Student: The binder covers a surface of Saprospira adenylate kinase made mostly of helices and loops, where acidic side chains lie among hydrophobic and aromatic ones.

The target is: MNFKSMKTLLLLEPPYAVYSLEVEELALQEDYYYLSLSDLFMQEAGSKSALGQSLGELDAKDRYKQLMQSKLRKLPRNIKAGWLLDPDCISSLEEAQALKELLEELNHPLDAIIIGQATAENLLAEVPDYEDKETAAEEIKDYFVKLLPGILQIFPEVPQLELSEQDDWKALHKQIRKLLRGTTQEN

The starting nanobody is: QVQLVESGGGLVQAGGSLRLSCAASGFTGRVWRMEWYRQAPGKEREGLAGIYVRGHGTRYADSVKGRFTISRDNAKNTVYLQMNSLKPEDTAVYYCNVKTRYVGEPSEDYWGQGTQVTVSA

Computed backbone of the complex, before any changes:
């Protein structure tokens, strides 16, 4: 008899970080559904569905909720290791609150938030020459000072797991697999 | 083997439009950013626009903001540059650039061979 339950994980990372690329690959290998809001939007905007045809007329909160709800209702339960939500699933505190309400409605609350750590120095090094570095620095600062703490206040009971900067990708992959398997196996 | 194949260049009259594309394949690292650059004769190469694969949107140089739009195909490593309201000063060789990265390592750059855009008065 299998008593294992499906997990719901959220990845957060600062602007210019690239944890999501490696996490997506490993989550798929570990039998998770990987969810990206930008992918959902592009898929629906190009479709003939009622939602795809109405996206431009909805306000931002309703568009977010309908896109996320449309996908999350279709995902099978108890077949995969879980759901892993890409950092683009939350770009604002309004979206964080909407996601909380939706996951509660679906009776599939977050089991953990995975936080990708990076220094501002490493993030700024990735800002392209044609961008204003002061604007990029302010975006990075706003993430650490406002967005991340605000999201964590919206989900105060959800365990926080950290991905730390690593010397090489093999060490990063080992860290990610441990989190994905540990979260699944703890039950 | 990394391959970047640009297309869509050509001759166009001022005020016209062109759409460039760049198909990218063969990377061993993870693609995280795709960009367009150009170089006119006797000038330095300049960055024009970039798009991130995940979650960070698009960025533009001031010289092309409002006239050029970068986009990508989510299912492919293909990037596009829609160029509107073209001016003779937009005449240049346009280059695709793809950046790959592992966390904790510097980005690596890959360049296409370029496609000529010529805007006549």
């Amino acid at each position: 008899m299998n008593f294992k339950s499906m997990k719901t994980l959220l990845l957060l990372e600062p602007p210019y970080a690239v944890y999501s690329l490696e996490v997506e690959e490993l989550a798929l290998q570990e039998d998770y559904y990987y969810l990206s809001l930008s992918d959902l939007f592009m898929q629906e905007a190009g479709s003939k569905s009622a939602l795809g045809q109405s996206l431009g007329e909805l306000d931002a909160k309703d568009r977010y909720k309908q896109l996320m709800q449309s996908k999350l209702r279709k995902l099978p339960r108890n077949i995969k290791a879980g759901w892993l939500l890409d950092p683009d699933c939350i770009s604002s505190l309004e979206e964080a609150q909407a996601l909380k309400e939706l996951l509660e409605e679906l009776n599939h609350p977050l089991d953990a938030i995975i936080i990708g750590q990076a220094t501002a120095e490493n993030l700024l090094a990735e800002v392209p020459d044609y961008e204003d570095k002061e604007t990029a620095a302010e975006e990075i600062k706003d993430y650490f000072v406002k967005l991340l703490p605000g999201i964590l206040q919206i989900f105060p009971e959800v365990p926080q797991l950290e991905l730390s900067e690593q010397d090489d990708w093999k060490a990063l992959h080992k860290q990610i697999r441990k989190l994905l398997r540990g979260t699944t196996q703890e039950n | 083997q990394v391959q970047l194949v640009e297309s869509g260049g050509g001759l166009v009259q001022a005020g016209g439009s062109l759409r460039l594309s760049c198909a990218a394949s063969g990377f061993t690292g993870r693609v995280w950013r795709m960009e367009w650059y150009r170089q006119a004769p006797g000038k330095e190469r300049e960055g024009l626009a970039g798009i991130y694969v995940r979650g960070h949107g698009t960025r533009y140089a001031d010289s092309v903001k409002g006239r050029f739009t970068i986009s990508r195909d989510n299912a492919k490593n293909t990037v596009y540059l829609q160029m509107n309201s073209l001016k003779p000063e937009d005449t240049a060789v346009y280059y695709c650039n793809v950046k790959t990265r592992y966390v904790g390592e510097p980005s690596e750059d890959y360049w296409g061979q370029g496609t000529q855009v010529t805007v006549s008065a």

Tutor: Every structure and outcome here is predicted, with no binding measured. Numbering runs sequentially along each chain, without an antibody scheme. Each mutant is built on the current lead, the best design so far, and compared with it.

Student: The first mutant combines A49G and Y102F. Framework A49 grazes target Y130, and Y102 in CDR3 rests against target W169. Do these replacements make association less stable?

Tutor: No, predicted association becomes more stable, and both are kept. G49 and F102 touch the same partners, so the contacts don't explain the gain.

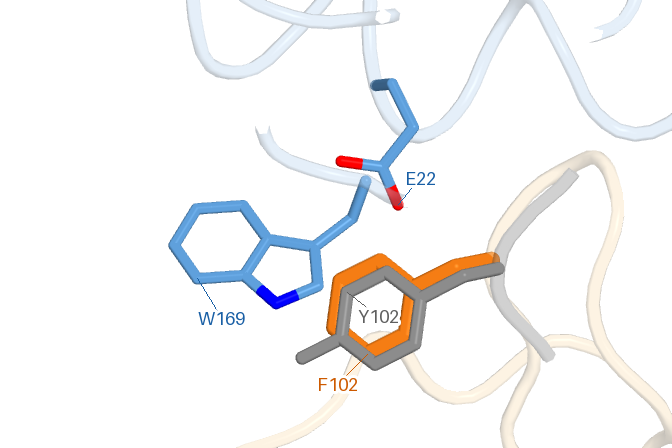
Y102F near target E22 and W169, with the old side chain gray, the new one orange and target residues blue. Dashes in these pictures mark polar contacts in a single prediction; some don't hold up in repeat predictions, and the text doesn't count them.

Student: R54 in CDR2 forms salt bridges with target E24, D39 and D86. True or false: R54G would outperform the current lead.

Tutor: False, it is predicted to underperform badly, with no reliable placement on the target. Glycine probably leaves that acidic cluster without its positive partner.

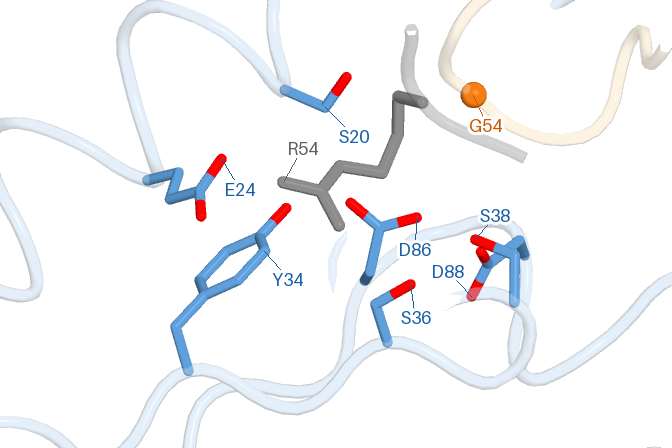
R54G laid onto the earlier pose, near target E24, S36 and D86.

Student: R101 in CDR3 touches target V18 and forms a salt bridge with E126. Does R101K bind less or more avidly?

Tutor: More avidly, by prediction, so it becomes the current lead. Lysine keeps the V18 contact and the bridge, with less packing against E126. Its smaller charged tip may fit better.

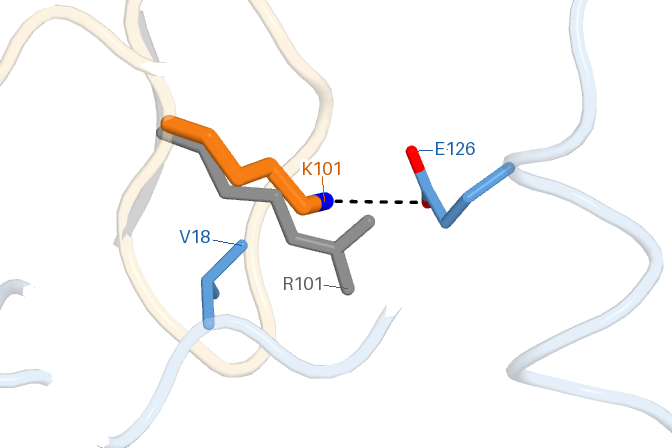
R101K beside target V18 and E126.

Student: V103 in CDR3 nestles against target V18, Y19 and L172. Is binding gained or reduced with V103S?

Tutor: Predicted binding is reduced. Serine hydrogen-bonds to target E22 and H173 instead, which apparently cannot repay the lost hydrophobic contact.

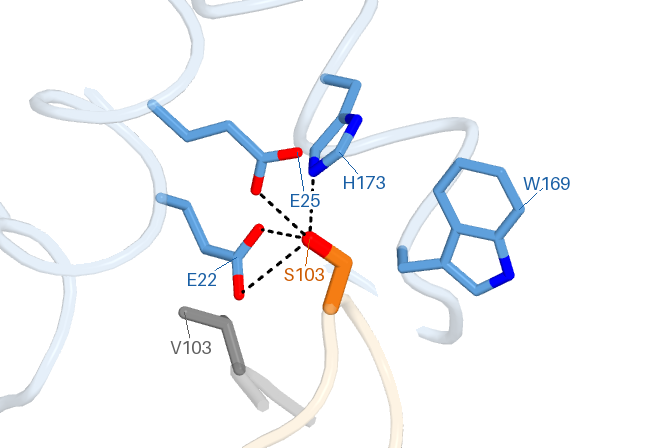
V103S near target E22 and H173, with the old binder laid onto the new pose.

Student: Suppose V103S comes with G104Y, at a neighbor lacking steady contacts. Does that mutant bind less well than the current lead?

Tutor: Yes, less well in the model. Y104 reaches target Y19 and L172, while S103 touches W169 and makes a backbone hydrogen bond to E22. The added ring seems unable to stand in for valine.

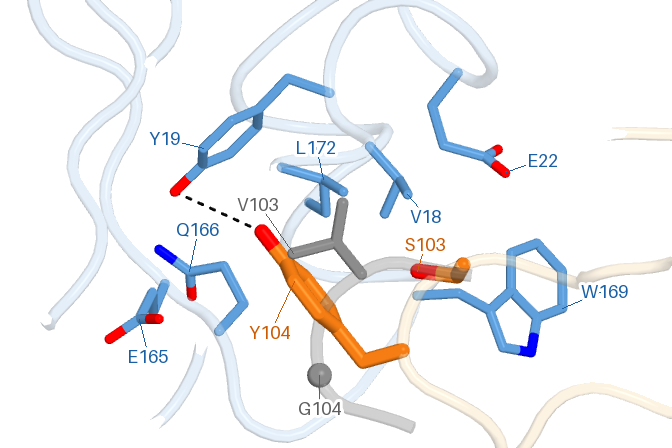
V103S and G104Y near target Y19, E22, W169 and L172.

Student: G49 skims target Y130, and V103 has its hydrophobic patch. If G49A and V103P went in, would the complex be more or less stable?

Tutor: Far less stable, as computed. A49 still skims Y130, while proline meets target E22 and L172 but loses V18 and Y19. It may distort the loop, though neither replacement is isolated.

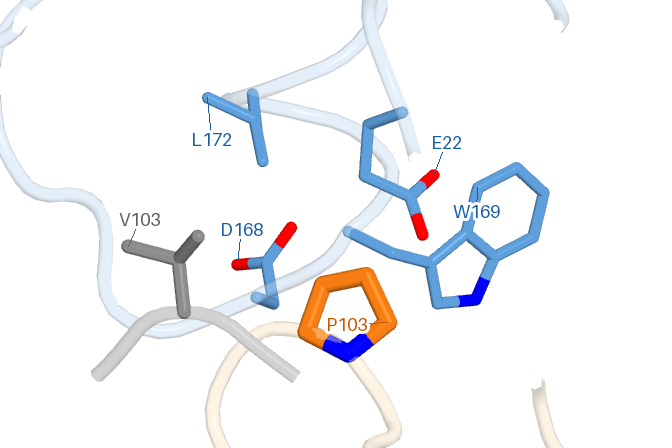
V103P near target E22 and L172, with the old binder laid onto the new pose.

Student: R30 in CDR1 leans on target L21, and G50 in CDR2 brushes Y130. Do R30N and G50D make association less stable?

Tutor: Yes, predicted association becomes much less stable, and no dependable pose emerges. Aspartate may crowd Y130 or be repelled by the acidic surface, but either replacement could contribute.

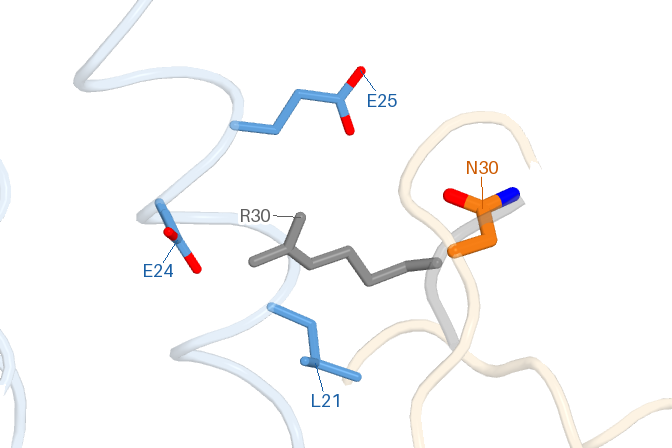
R30N laid onto the earlier pose, near target L21, E24 and E25.

Student: Now R30Y, beside target L21, joins Y52R. Y52 in CDR2 touches target Y16 and hydrogen-bonds to E131. True or false: this mutant would outperform the current lead.

Tutor: False, it is expected to underperform. Y30 adds contacts with target E22 and E25. R52 keeps Y16 but bonds to the A17 backbone instead of E131, and binder V103 loses target Y19. Those losses may outweigh the additions.

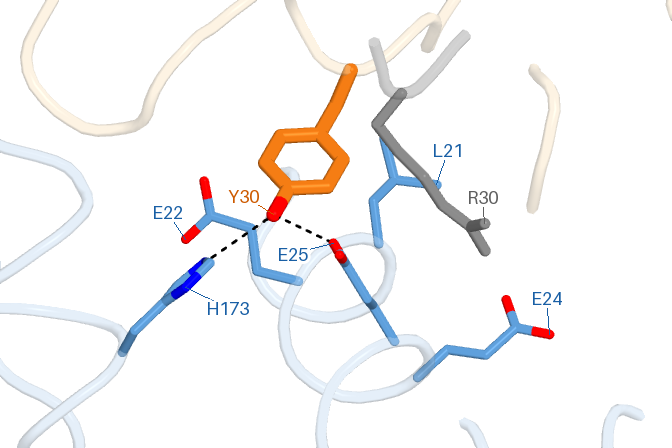
R30Y near target L21, E22 and E25.

Student: Neither V53 in CDR2 nor K99 in CDR3 touches the target steadily. With V53I and K99V, does the nanobody bind less or more avidly?

Tutor: More avidly in the prediction, and both carry forward. Neither new residue makes steady contact, but binder Y52, F102 and V103 gain packing against target E131, W169 and E22, respectively. The pair may act indirectly, by settling the loops.

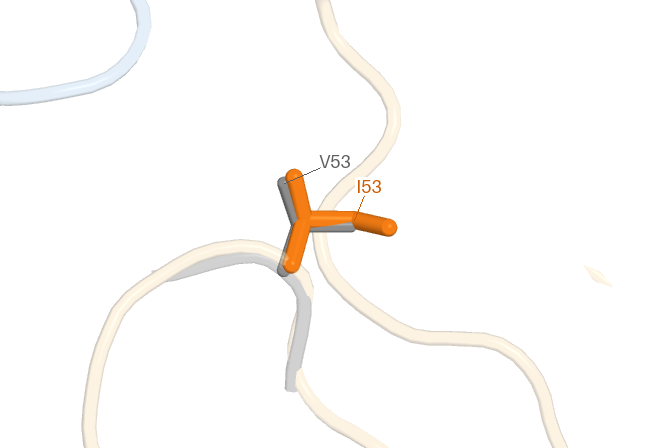
V53I, with no target residue close enough to draw.

Student: R30 now only grazes target L21, while F102 lies against E22 and W169. Is binding gained or reduced with R30N and F102Y?

Tutor: Neither; predicted binding is about unchanged, so the current lead stays. N30 rests on L21 and Y102 keeps both partners, suggesting room for the hydroxyl.

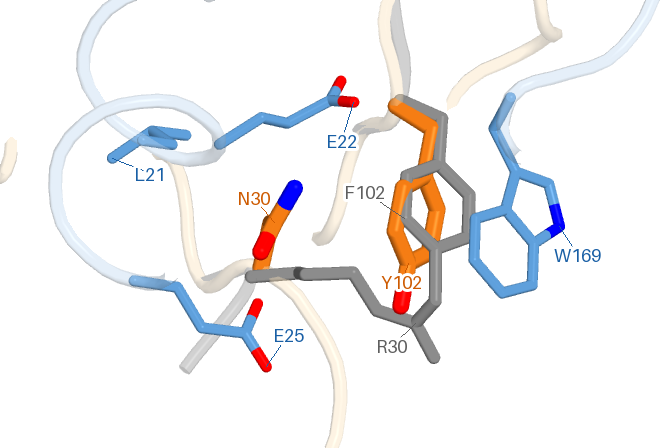
F102Y and R30N near target L21, E22 and W169.

Student: F102H changes that same ring, and S107R replaces a CDR3 serine hydrogen-bonded to target E126. Does this double mutant bind less well?

Tutor: No, about as well in the model, and it isn't kept. Histidine retains both partners and hydrogen-bonds to target E22, while R107 only brushes E126. Binder E105 gains target W169, so gains and losses may cancel.

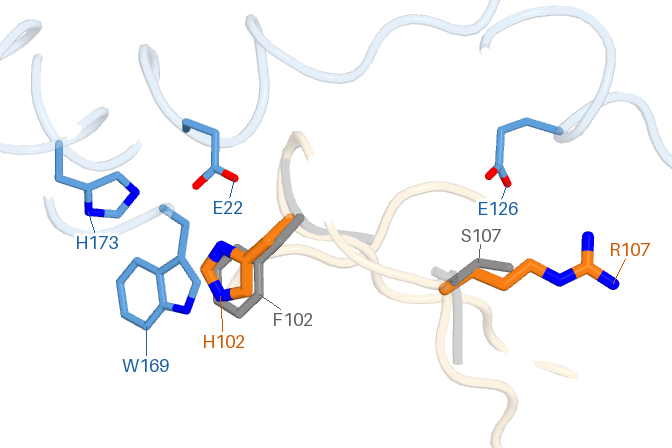
F102H and S107R near target E22, E126 and W169.

Student: R54 bridges the acidic cluster, and V103 now touches target E22 and E165 besides its hydrophobic patch. With R54Y and V103Y, would the complex be more or less stable?

Tutor: Less stable, as modelled. Y103 spreads onto target Q166, D168 and W169. Y54 touches L21 and hydrogen-bonds to E24, but the salt bridges vanish. Broader contact probably cannot replace charge pairing, though the replacements aren't separated.

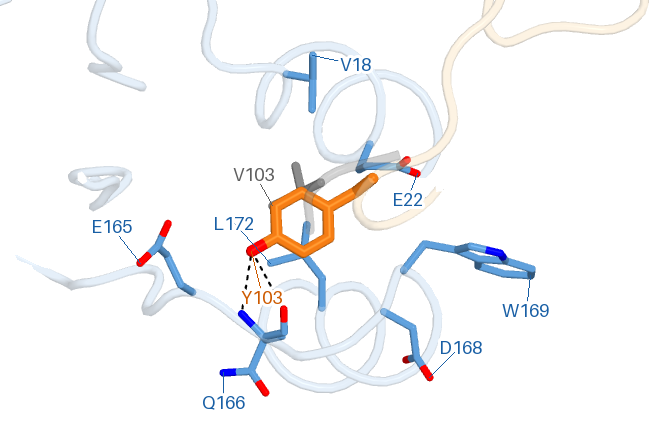
V103Y near target V18, Q166, D168 and W169.

Student: K101 touches target V18 and pairs with E126. Does reverting it, K101R, make association less stable?

Tutor: Yes, computed association becomes less stable, agreeing with the earlier comparison. Arginine keeps the same partners, so local contacts don't explain it. Elsewhere, binder K76 loses a salt bridge to target D39.

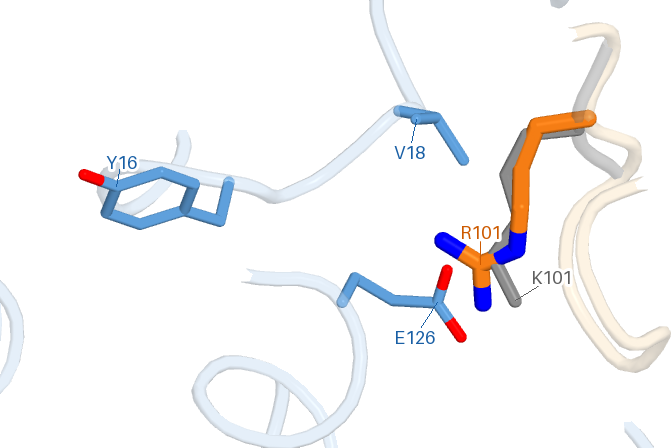
K101R near target Y16, V18 and E126.

Student: Framework G47 just reaches target Y130, and V103 sits in its usual patch. True or false: G47W with V103I would outperform the current lead.

Tutor: False, it is predicted to underperform. W47 presses against Y130, and I103 keeps target V18, Y19 and L172 but loses E165. Binder W32 loses target Y16, and binder R33 loses E126 and P128. The extra bulk may shift the nanobody.

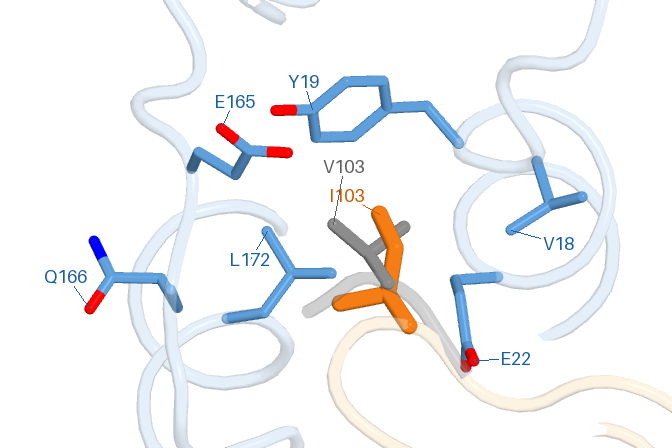
V103I near target V18, Y19, E165 and L172.

Student: Take G49A and V103P again, on this newer lead, where G49 still skims target Y130 and V103 fills its patch. Does the mutant bind less or more avidly?

Tutor: Less avidly, by prediction. A49 changes little. Proline keeps the hydrophobic partners this time but loses target E165 and the backbone hydrogen bond to E22, plausibly because it has no amide hydrogen to donate.

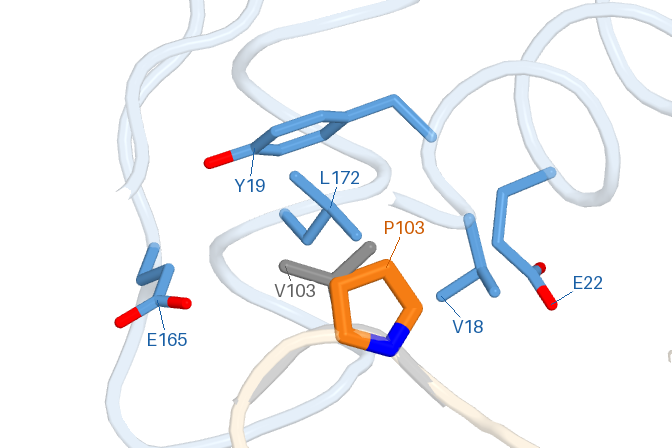
V103P near target V18, Y19, E22 and L172.

Student: G104 lightly touches target Q166. Is binding gained or reduced with G104Y alone?

Tutor: Neither; modelled binding is about the same, so glycine stays. Tyrosine hydrogen-bonds to target Y19 and lies against E165, Q166, D168 and L172, while binder F102 loses target E22. Giving up glycine's backbone freedom may offset the added contact.

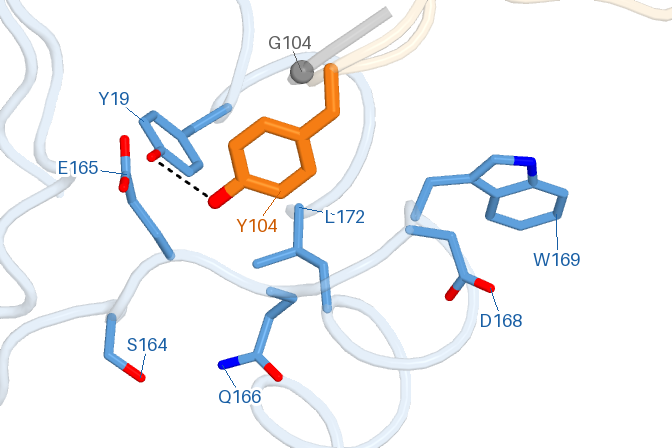
G104Y near target Y19, E165, Q166, D168 and L172.

Student: R30 grazes target L21, and F102 meets E22 and W169. Does a mutant with R30P and F102Y bind less well than the current lead?

Tutor: No, it is predicted to bind better, and both are kept. P30 rests on L21, and Y102 on W169. Since R30N with F102Y only tied, proline makes the difference between those mutants, perhaps by stiffening CDR1.

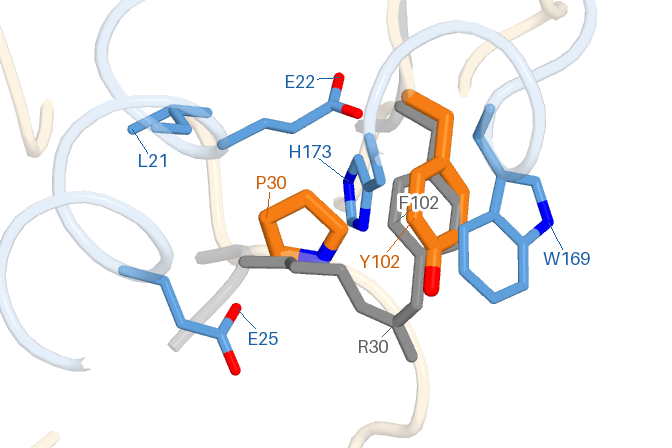
F102Y and R30P near target L21, E22 and W169.

Student: Which design is best overall?

Tutor: That one, with a confidently modelled interface and far better predicted binding than the start. It carries R30P, A49G, V53I, K99V and R101K, with position 102 back to tyrosine.

Its sequence is: QVQLVESGGGLVQAGGSLRLSCAASGFTGPVWRMEWYRQAPGKEREGLGGIYIRGHGTRYADSVKGRFTISRDNAKNTVYLQMNSLKPEDTAVYYCNVVTKYVGEPSEDYWGQGTQVTVSA

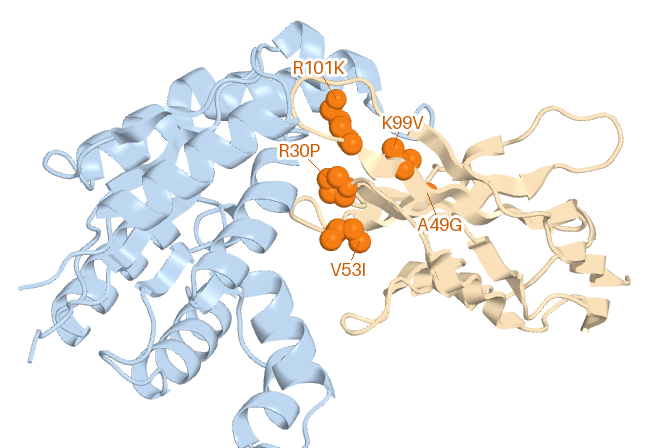
The final complex, with the target pale blue, the binder pale orange and side chains differing from the start as orange spheres.

Student: So what does this target want from a binder?

Tutor: The predictions favor well-placed positive charge: arginine at 54 for target E24, D39 and D86, and lysine over arginine at 101 for E126. They favor valine at 103 against target V18, Y19 and L172, and proline at 30 against L21. At 102, each aromatic ring tried reaches target W169.

Binder W32, R33, E35, Y52 and R59 also line the interface, though none is varied alone. The predictions discourage removing the charge at 54 or putting serine at 103. Combinations with proline or larger residues at 103, aspartate at 50 or arginine at 52 also fare worse, and extra contacts alone don't ensure better predicted binding.